Reading the interface between a minibinder and an L7Ae-like protein

The target is the 50S ribosomal protein L7Ae-like protein from Bacillota, possibly just one domain of it: MALERLRKASKKVAGQKQALRAIKNGEAKVVLIARDAERHVIEPVVKEGSERQVEVIEVDNMVSLGKACGIKVKAAVAAILEE

The starting design is a minibinder of 63 residues: RRRRRRRQRMINLLVRQAIRRARREGSAEALDRVLDEHDTEELDDDDLDEVMNRFQDYLRRNQ

This is the structural model for those sequences.
């Protein structure tokens, strides 16, 4: 369900700093984090999402997250900017 | 001016290094590591946006 939203999103980014930037700029509608990503990568995203009241959804793994973004590499974090 | 040209060269370098690293490591977070490893003090928010946008374009096109 969350990955389907990401796959269908008209504007999205992949990468931890890119997602963080989108959250801080008020552009992120939803942020997705991969369960198998390293804690130090994920923790700042969860914290910033909480502080900015942006929904953070956990998905199974980095490979699936990258695929839903339409890229060939895995991603620890992605953000939906427009649906 | 000479400062703008230097900033553009840094932008180009960061994008190239991020692409090389993404190919090697297989992760969208490759850019994060490149940014952490370089002195980006001269780059403003628009410069960083350009780096990030060019990297996202690469990821989408070249998979």
């Amino acid at each position: 369900m969350a990955l389907e939203r990401l796959r269908k999103a008209s504007k999205k980014v992949a990468g931890q700093k890119q997602a963080l930037r989108a959250i801080k700029n008020g552009e992120a509608k939803v942020v997705l984090i991969a369960r198998d990503a390293e804690r130090h990568v994920i923790e700042p995203v969860v914290k910033e999402g909480s502080e900015r009241q942006v929904e953070v959804i956990e998905v199974d793994n980095m490979v699936s997250l990258g695929k839903a973004c339409g890229i060939k590499v895995k991603a620890a974090v992605a953000a939906i900017l427009e649906e | 001016r000479r400062r703008r040209r230097r900033r553009q060269r840094m932008i180009n370098l960061l994008v190239r290094q991020a692409i090389r690293r993404a190919r090697r490591e297989g992760s969208a977070e490759a850019l994060d590591r490149v940014l952490d490893e370089h002195d980006t003090e001269e780059l403003d928010d628009d410069d960083l946006d350009e780096v990030m946008n060019r990297f996202q374009d690469y990821l989408r096109r070249n998979q």

Every structure here is a model, and every verdict on binding comes from computation rather than measurement.

The binder has three helices. The loop after the first, together with the start of the second, lies against the target's A14, G15 and K74 through V77. The rest of helix 2 runs past the target's K17, while helix 3 stretches from the target's R21 to its I71. Each variant is compared with the parent sequence, the best one up to that point. Replaced residues always belong to the binder, and the partners they touch belong to the target.

Q: A22 grazes the target's V73, G26 makes a backbone hydrogen bond with K74, L48 grazes R21, and D49 forms a salt bridge with R21. Would A22→V, G26→S, L48→V and D49→A likely compromise the binder's hold?

A: Yes, the predicted hold is far weaker, and no reliable complex emerges. Alanine cannot form the salt bridge, and serine may restrict a loop that needs glycine's flexibility, but the effects cannot be separated.

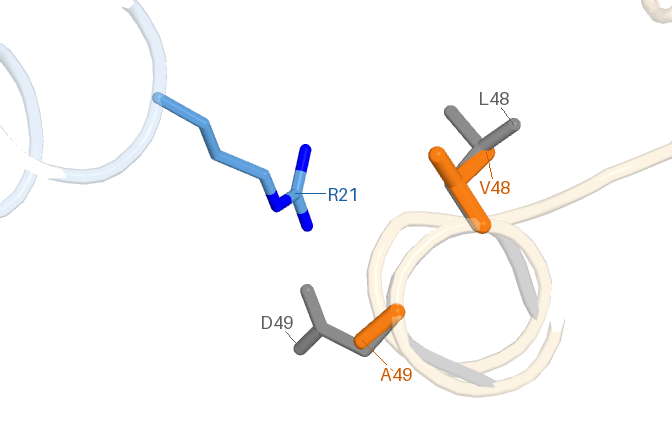
D49→A and L48→V near R21, overlaid on the parent's pose, with old side chains gray, new ones orange and target residues blue. Each close-up shows one of several predicted models, with close polar atoms joined by dashes; a bond that most other predictions lack is treated as absent in the text.

Q: A28 nestles against A14 and A75, and Q56 hydrogen-bonds to Q18 and the A14 backbone. L59 rests on I71, and R60 bonds to the K12 backbone. Does binding survive A28→E, Q56→E, L59→V and R60→L intact?

A: No, it weakens sharply in the prediction, leaving no trustworthy pose. Glutamate may be too large for position 28, and at 56 it lacks the amide that can donate a hydrogen bond to a backbone carbonyl.

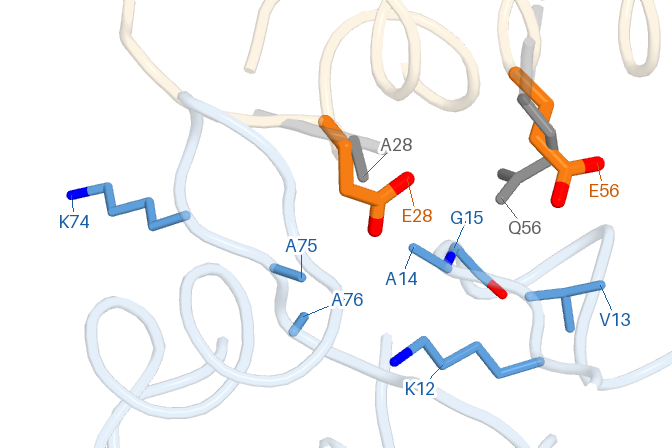
A28→E and Q56→E with the target's K12 to G15 and K74 to A76.

Q: A28 sits between A14 and A75, and L35 leans on K17. Do A28→L and L35→F cost us anything in binding?

A: Yes, much of the predicted binding is lost, and the binder finds no convincing placement. Both side chains grow. Crowding seems likelier at 28, where the binder's backbone comes close enough to bond with that of K74.

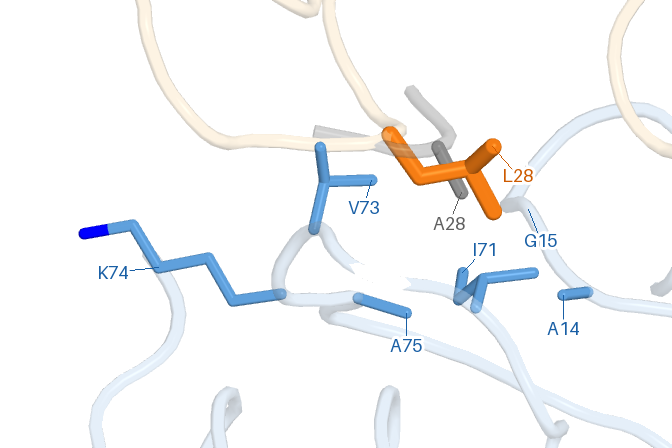
A28→L among the target's A14, G15, K74 and A75.

Q: A28 contacts A14 and A75, D45 forms a salt bridge with R21, L59 rests on I71, and Q63 brushes K72. Are A28→G, D45→N, L59→F and Q63→F likely to loosen the binder's grip?

A: Yes, very much so, and the modelled pose becomes unreliable. Glycine removes a snug methyl group and tends to destabilize helices, while asparagine gives up a charge facing R21. Either could contribute, as could the bulky new rings.

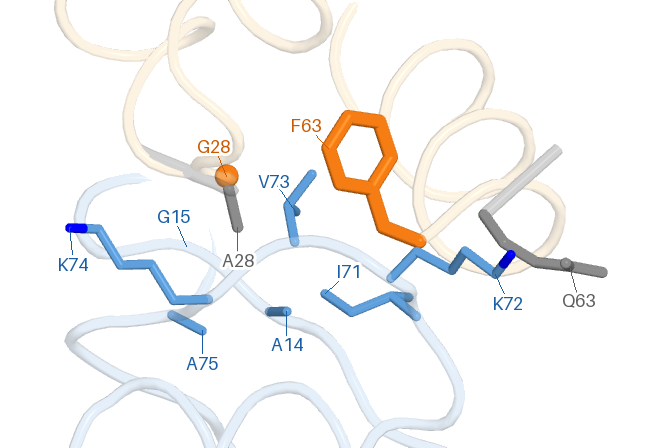
A28→G and Q63→F, overlaid on the parent's pose, with the target's A14, A75 and K72.

Q: S27 lies against K74, and D36 forms a salt bridge with K17. Does binding come through S27→D and D36→E intact?

A: Yes, predicted binding is about the same. D27 still lies against K74, and E36 keeps the salt bridge, plausibly because a flexible lysine can reach an acid of either length. With no clear gain, the parent sequence stays.

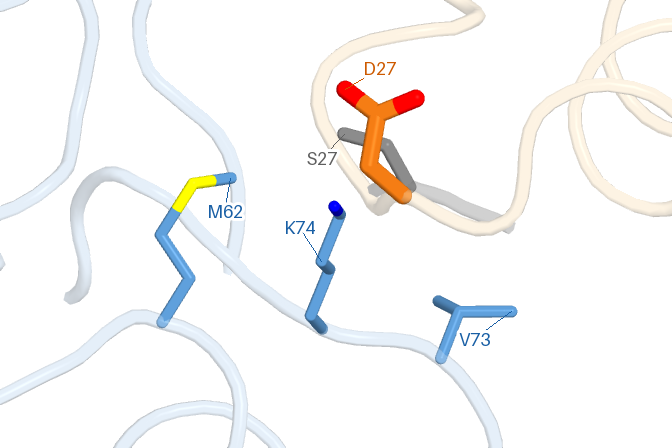
S27→D beside the target's M62, V73 and K74.

Q: A22 grazes V73, G26 bonds to the K74 backbone, L59 rests on I71, and Q63 brushes K72. Is there a price for A22→Y, G26→E, L59→I and Q63→S?

A: Yes, a steep one in predicted binding. Y22 and E26 both contact V73, I59 stays on I71, and S63 bonds to the backbone of G70 and K72. However, position 26 loses its backbone bond to K74, which may matter more than the added contacts.

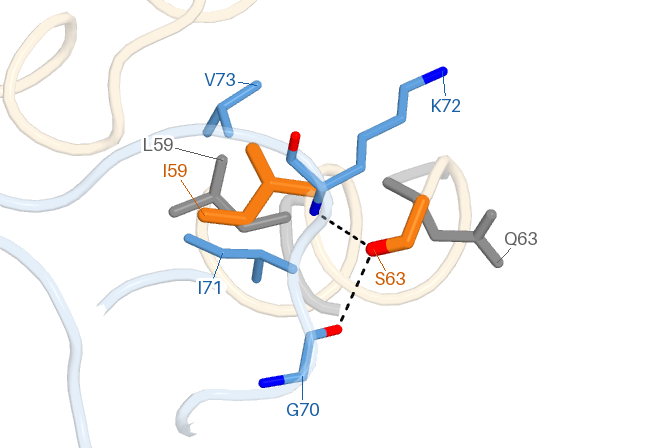
Q63→S and L59→I beside the target's G70 to V73.

Q: E25 skims K74, A28 contacts A14 and A75, D32 bonds to the K17 backbone, and L59 rests on I71. Would E25→R, A28→L, D32→N and L59→A likely undermine the hold?

A: Yes, the computed hold is far poorer, and the binder docks differently. L28 now meets I71, N32 bonds to the backbone of G70 and K72, and R25 and A59 have no lasting partners. The move suggests that the original site no longer accommodates this face of helix 2.

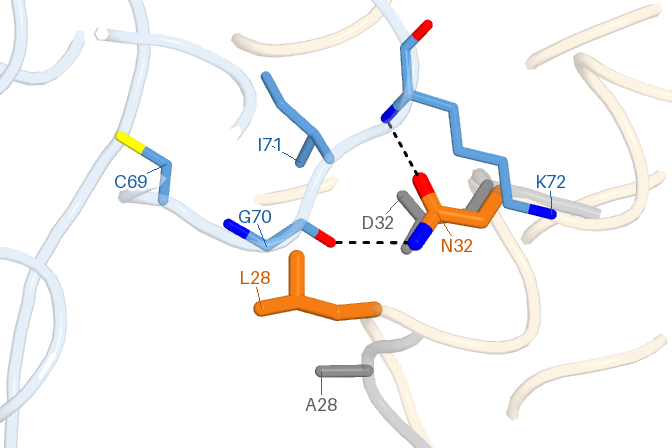
A28→L and D32→N near the target's C69 to K72, with the old binder overlaid on the new pose.

Q: F55 only grazes Q18, and Q63 only grazes K72. Does binding survive F55→L and Q63→K?

A: No, it is predicted to weaken greatly. L55 still grazes Q18, K63 makes a backbone bond to K72, and the binder's E29 gains contact with Q16, none of which explains the drop. Perhaps F55 supports the binder's fold, or a lysine is unwelcome near K72.

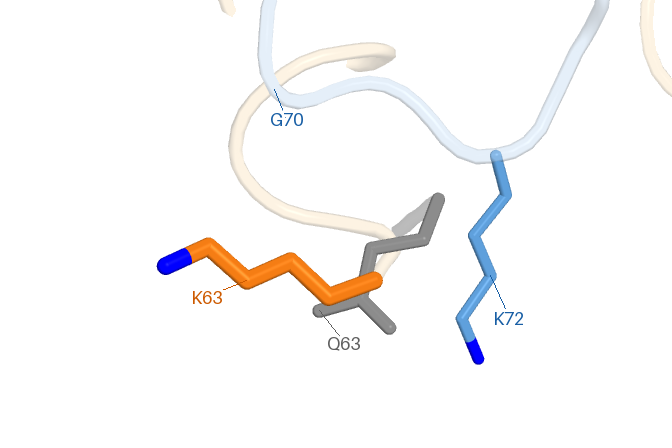
Q63→K beside the target's G70 and K72.

Q: E29 hydrogen-bonds to the backbone of Q16, A76 and V77. D45 and D49 form salt bridges with R21, and M52 lies against Q18 and R21. Do E29→Q, D45→R, D49→L and M52→S cost any binding?

A: Yes, the predicted loss is large, with no dependable pose. R21 loses its acidic partners and faces another arginine. Glutamine is also probably a poorer match than glutamate for the backbone NH groups around position 29.

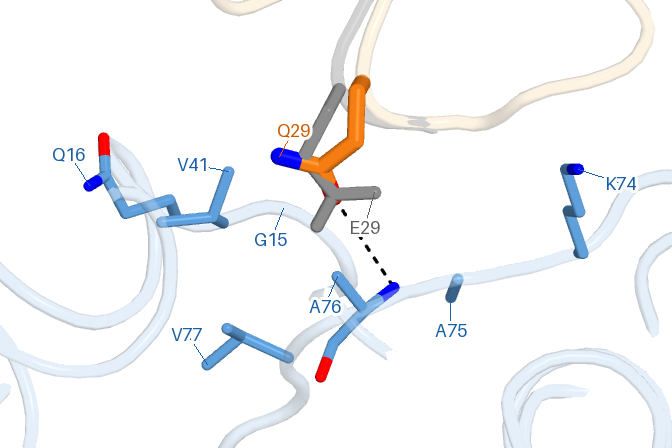
E29→Q with the target's G15, Q16, A76 and V77.

Q: L35 leans on K17, D45 pairs with R21, L48 grazes R21, and Q63 brushes K72. Would L35→F, D45→V, L48→Q and Q63→H likely compromise the hold?

A: Yes, the predicted hold is weaker, though it does not collapse. F35 stays on K17, Q48 hydrogen-bonds to R21, and H63 meets I71. V45 cannot keep the salt bridge, and the binder's Q56 loses its bond to Q18, both plausible costs. Since F35 fits here, A28→L looks more suspect in their earlier pairing.

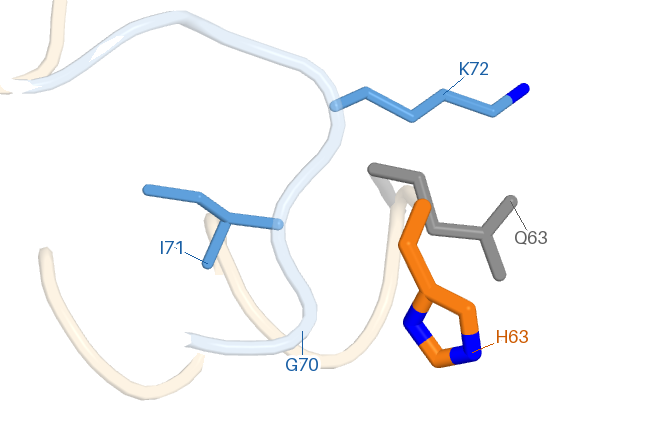
Q63→H beside the target's G70, I71 and K72.

Q: E29 bonds to the backbone of Q16, A76 and V77, and D45 pairs with R21. Does binding remain intact after E29→R and D45→F?

A: No, modelled binding falls a long way, and no credible complex forms. Arginine donates hydrogen bonds where glutamate accepts them, so it probably cannot satisfy the same backbone groups. Phenylalanine also removes a salt bridge.

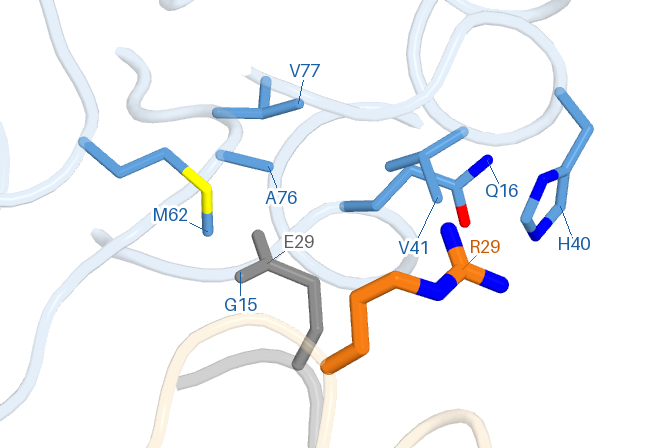
E29→R, overlaid on the parent's pose, near the target's Q16, A76 and V77.

Q: D32 lies against K17 and bonds to its backbone, while F55 grazes Q18. Do we give up any binding with D32→H and F55→W?

A: Yes, a great deal by prediction, and the placement becomes uncertain. A short aspartate suits a close approach to the backbone beside a lysine, which a histidine ring may not manage. The larger tryptophan could also disturb the fit.

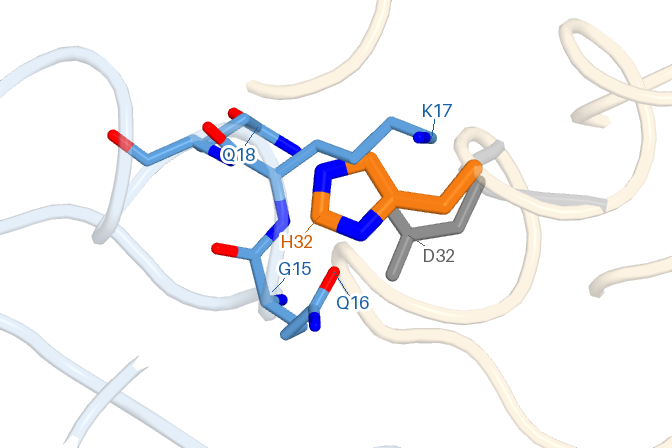
D32→H, overlaid on the parent's pose, with the target's G15 to Q18.

Q: E25 skims K74, and D32 bonds to the K17 backbone. Are E25→R and D32→Q likely to weaken the hold?

A: Yes, severely, and the model settles on no firm pose. Each replacement removes a negative charge near a target lysine. Losing D32 may matter more, given its closer contact, but neither is tested alone.

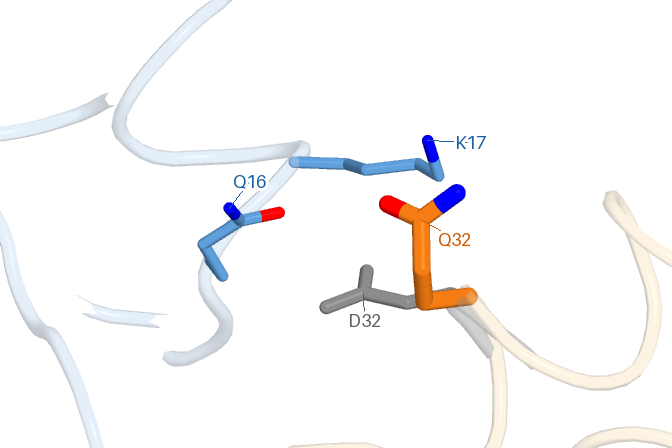
D32→Q, overlaid on the parent's pose, beside the target's Q16 and K17.

Q: R3 has no lasting contact with the target, and A22 grazes V73. Does binding survive R3→S and A22→V intact?

A: Yes, and it is predicted to improve, so this variant becomes the parent sequence. V22 settles against V73, while S3 stays clear of the target. The binder's M52 gains contact with K17, and its Q56 draws away from Q18.

Valine probably fills a small hydrophobic gap, although S3 could help indirectly by trimming positive charge. A22→V also appeared in the first variant, which suggests that its companions caused that loss.

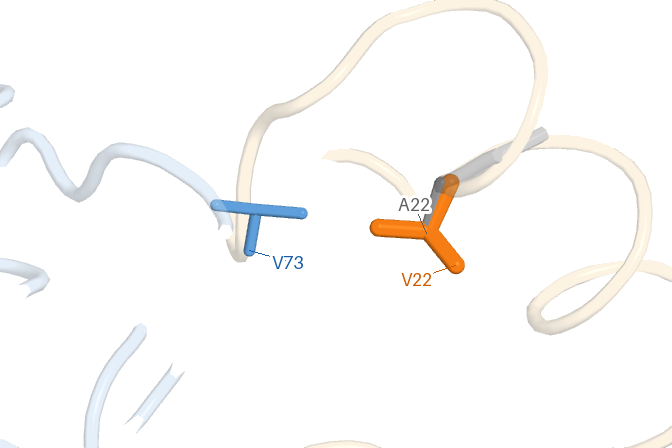
A22→V beside the target's V73.

Q: L35 leans on K17, and L48 grazes R21. Do L35→K and L48→F cost us anything?

A: Yes, predicted binding drops heavily. K35 keeps only a faint contact with K17, and F48 has no regular partner on the target. Leucine can cover the hydrocarbon stem of K17, whereas another lysine probably repels its charged tip.

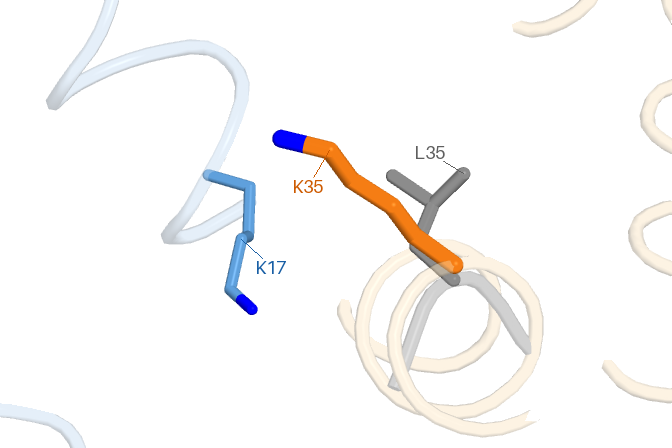
L35→K beside the target's K17.

Q: A28 contacts A14 and A75, while Q56 touches V13 and bonds to the A14 backbone. Would A28→D and Q56→Y likely compromise the grip?

A: Yes, the predicted grip is much weaker. D28 keeps the backbone bond to K74 and adds a bond to the A76 backbone. Y56 lies against A14 and G15 without the old hydrogen bond. Meanwhile the binder's E29 leaves G15, Q16 and A75 and approaches the target's E38, a like charge. That displacement may explain the loss.

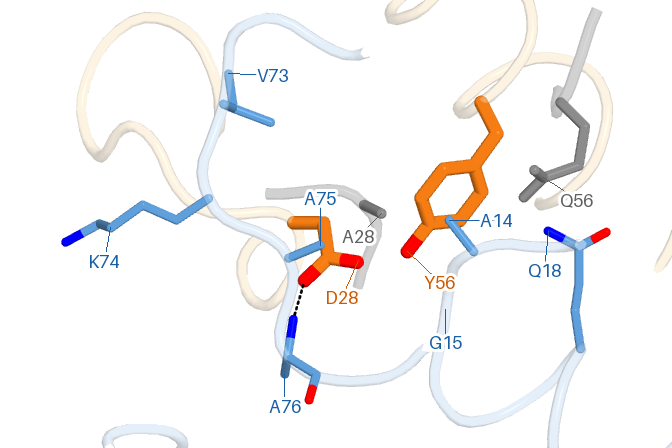
A28→D and Q56→Y with the target's A14, G15 and K74 to A76.

Q: The binder's Q17 and A18 have no lasting target contacts. M52 lies against the target's K17, Q18 and R21, and R60 bonds to the K12 backbone. Does binding withstand Q17→E, A18→G, M52→F and R60→E?

A: Yes, and the prediction improves, making this the new parent sequence. F52 keeps methionine's partners, E60 lightly brushes C69, G70 and I71, and the binder's E17 and G18 stay off the target. Its D45 sits less closely on R21, and its Q56 leaves V13.

A flat ring may cover the stems of those long target side chains better, and added negative charge may suit this basic surface. No replacement can claim the gain alone.

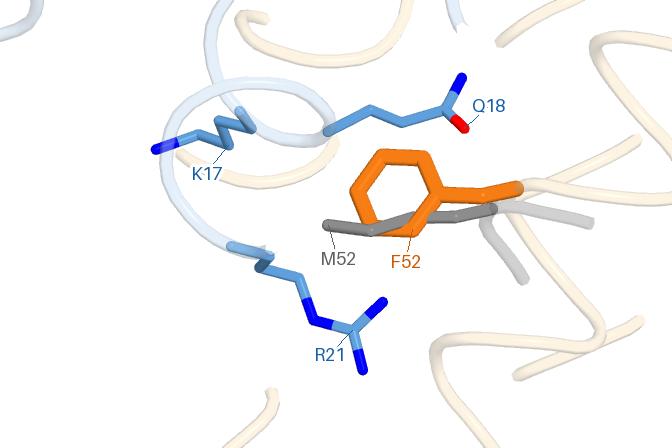
M52→F with the target's K17, Q18 and R21.

Q: D32 now bonds to the backbone of Q16 and K17, and D36 pairs with K17. Q56 bonds to Q18 and the backbone of K12 and A14, and L59 rests on I71 and V73. Do D32→G, D36→N, Q56→D and L59→Q carry a cost in binding?

A: Yes, a large predicted one, with no reliable docking. K17 loses its neighboring acids, aspartate probably cannot reproduce the bonds of Q56, and a polar glutamine faces a hydrophobic patch.

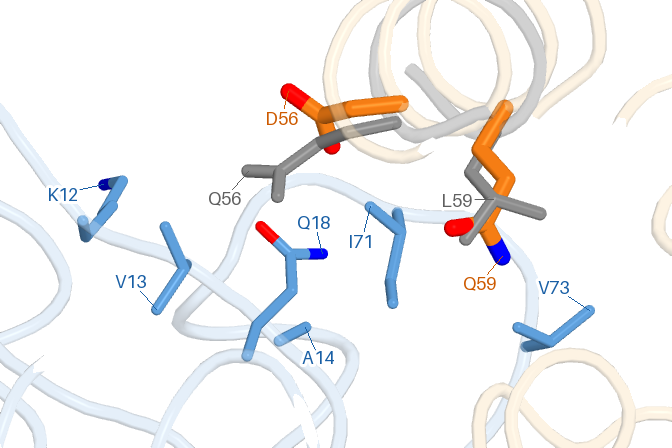
Q56→D and L59→Q, overlaid on the parent's pose, with the target's K12, A14, Q18, I71 and V73.

Q: A28 still sits between A14 and A75, and L35 leans on K17. Would A28→L and L35→A likely compromise the hold?

A: Yes, the predicted hold is far worse, and no convincing pose remains. Alanine offers K17 less cover, while leucine again seems too large at 28. Every variant carrying it either loses its pose or docks differently.

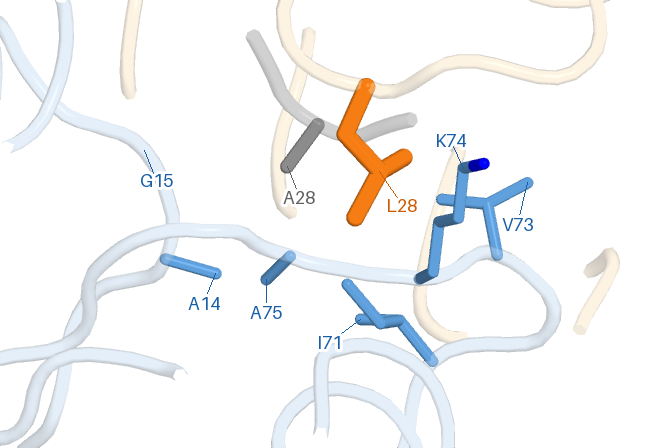
A28→L, overlaid on the parent's pose, among the target's A14, G15, K74 and A75.

The best design overall carries R3→S, Q17→E, A18→G, A22→V, M52→F and R60→E. Its interface is modelled with confidence, and its predicted binding is far better than that of the starting design.

Its sequence is: RRSRRRRQRMINLLVREGIRRVRREGSAEALDRVLDEHDTEELDDDDLDEVFNRFQDYLERNQ

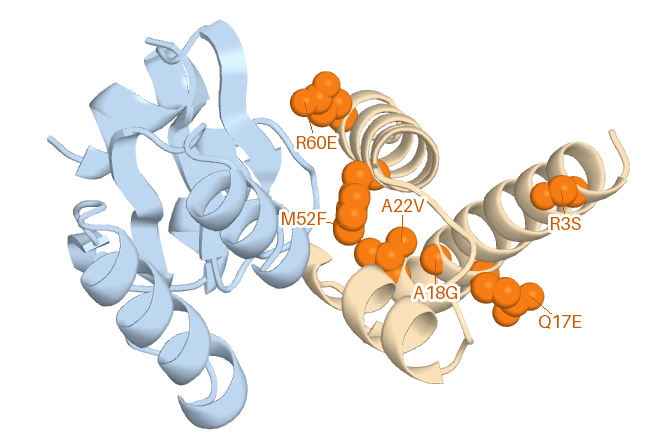
The final complex, with the target pale blue, the binder pale orange and the side chains that differ from the start as orange spheres.

So what does this target want? Because replacements always came in groups, the lessons for single positions are inferences. The predictions favor a close fit to the target's exposed backbone, with glycine at binder position 26 and alanine at 28 alongside K74. They also favor glutamate at 29 for the backbone of Q16, A76 and V77, aspartate at 32 for that of Q16 and K17, and glutamine at 56 for that of K12 and A14.

Around this core, they favor acids facing basic residues: aspartate or glutamate at 36 for the target's K17, and aspartates at 45 and 49 for its R21. Hydrophobic cover completes the modelled interface, with valine at 22 on V73, leucine at 35 on K17, phenylalanine at 52 across K17, Q18 and R21, and leucine at 59 on I71 and V73.

The predictions argue against resizing position 28, removing the interface acids, or placing positive charges beside the target's K17 and R21. They also caution against trading backbone hydrogen bonds at 26, 29 or 56 for new contacts elsewhere.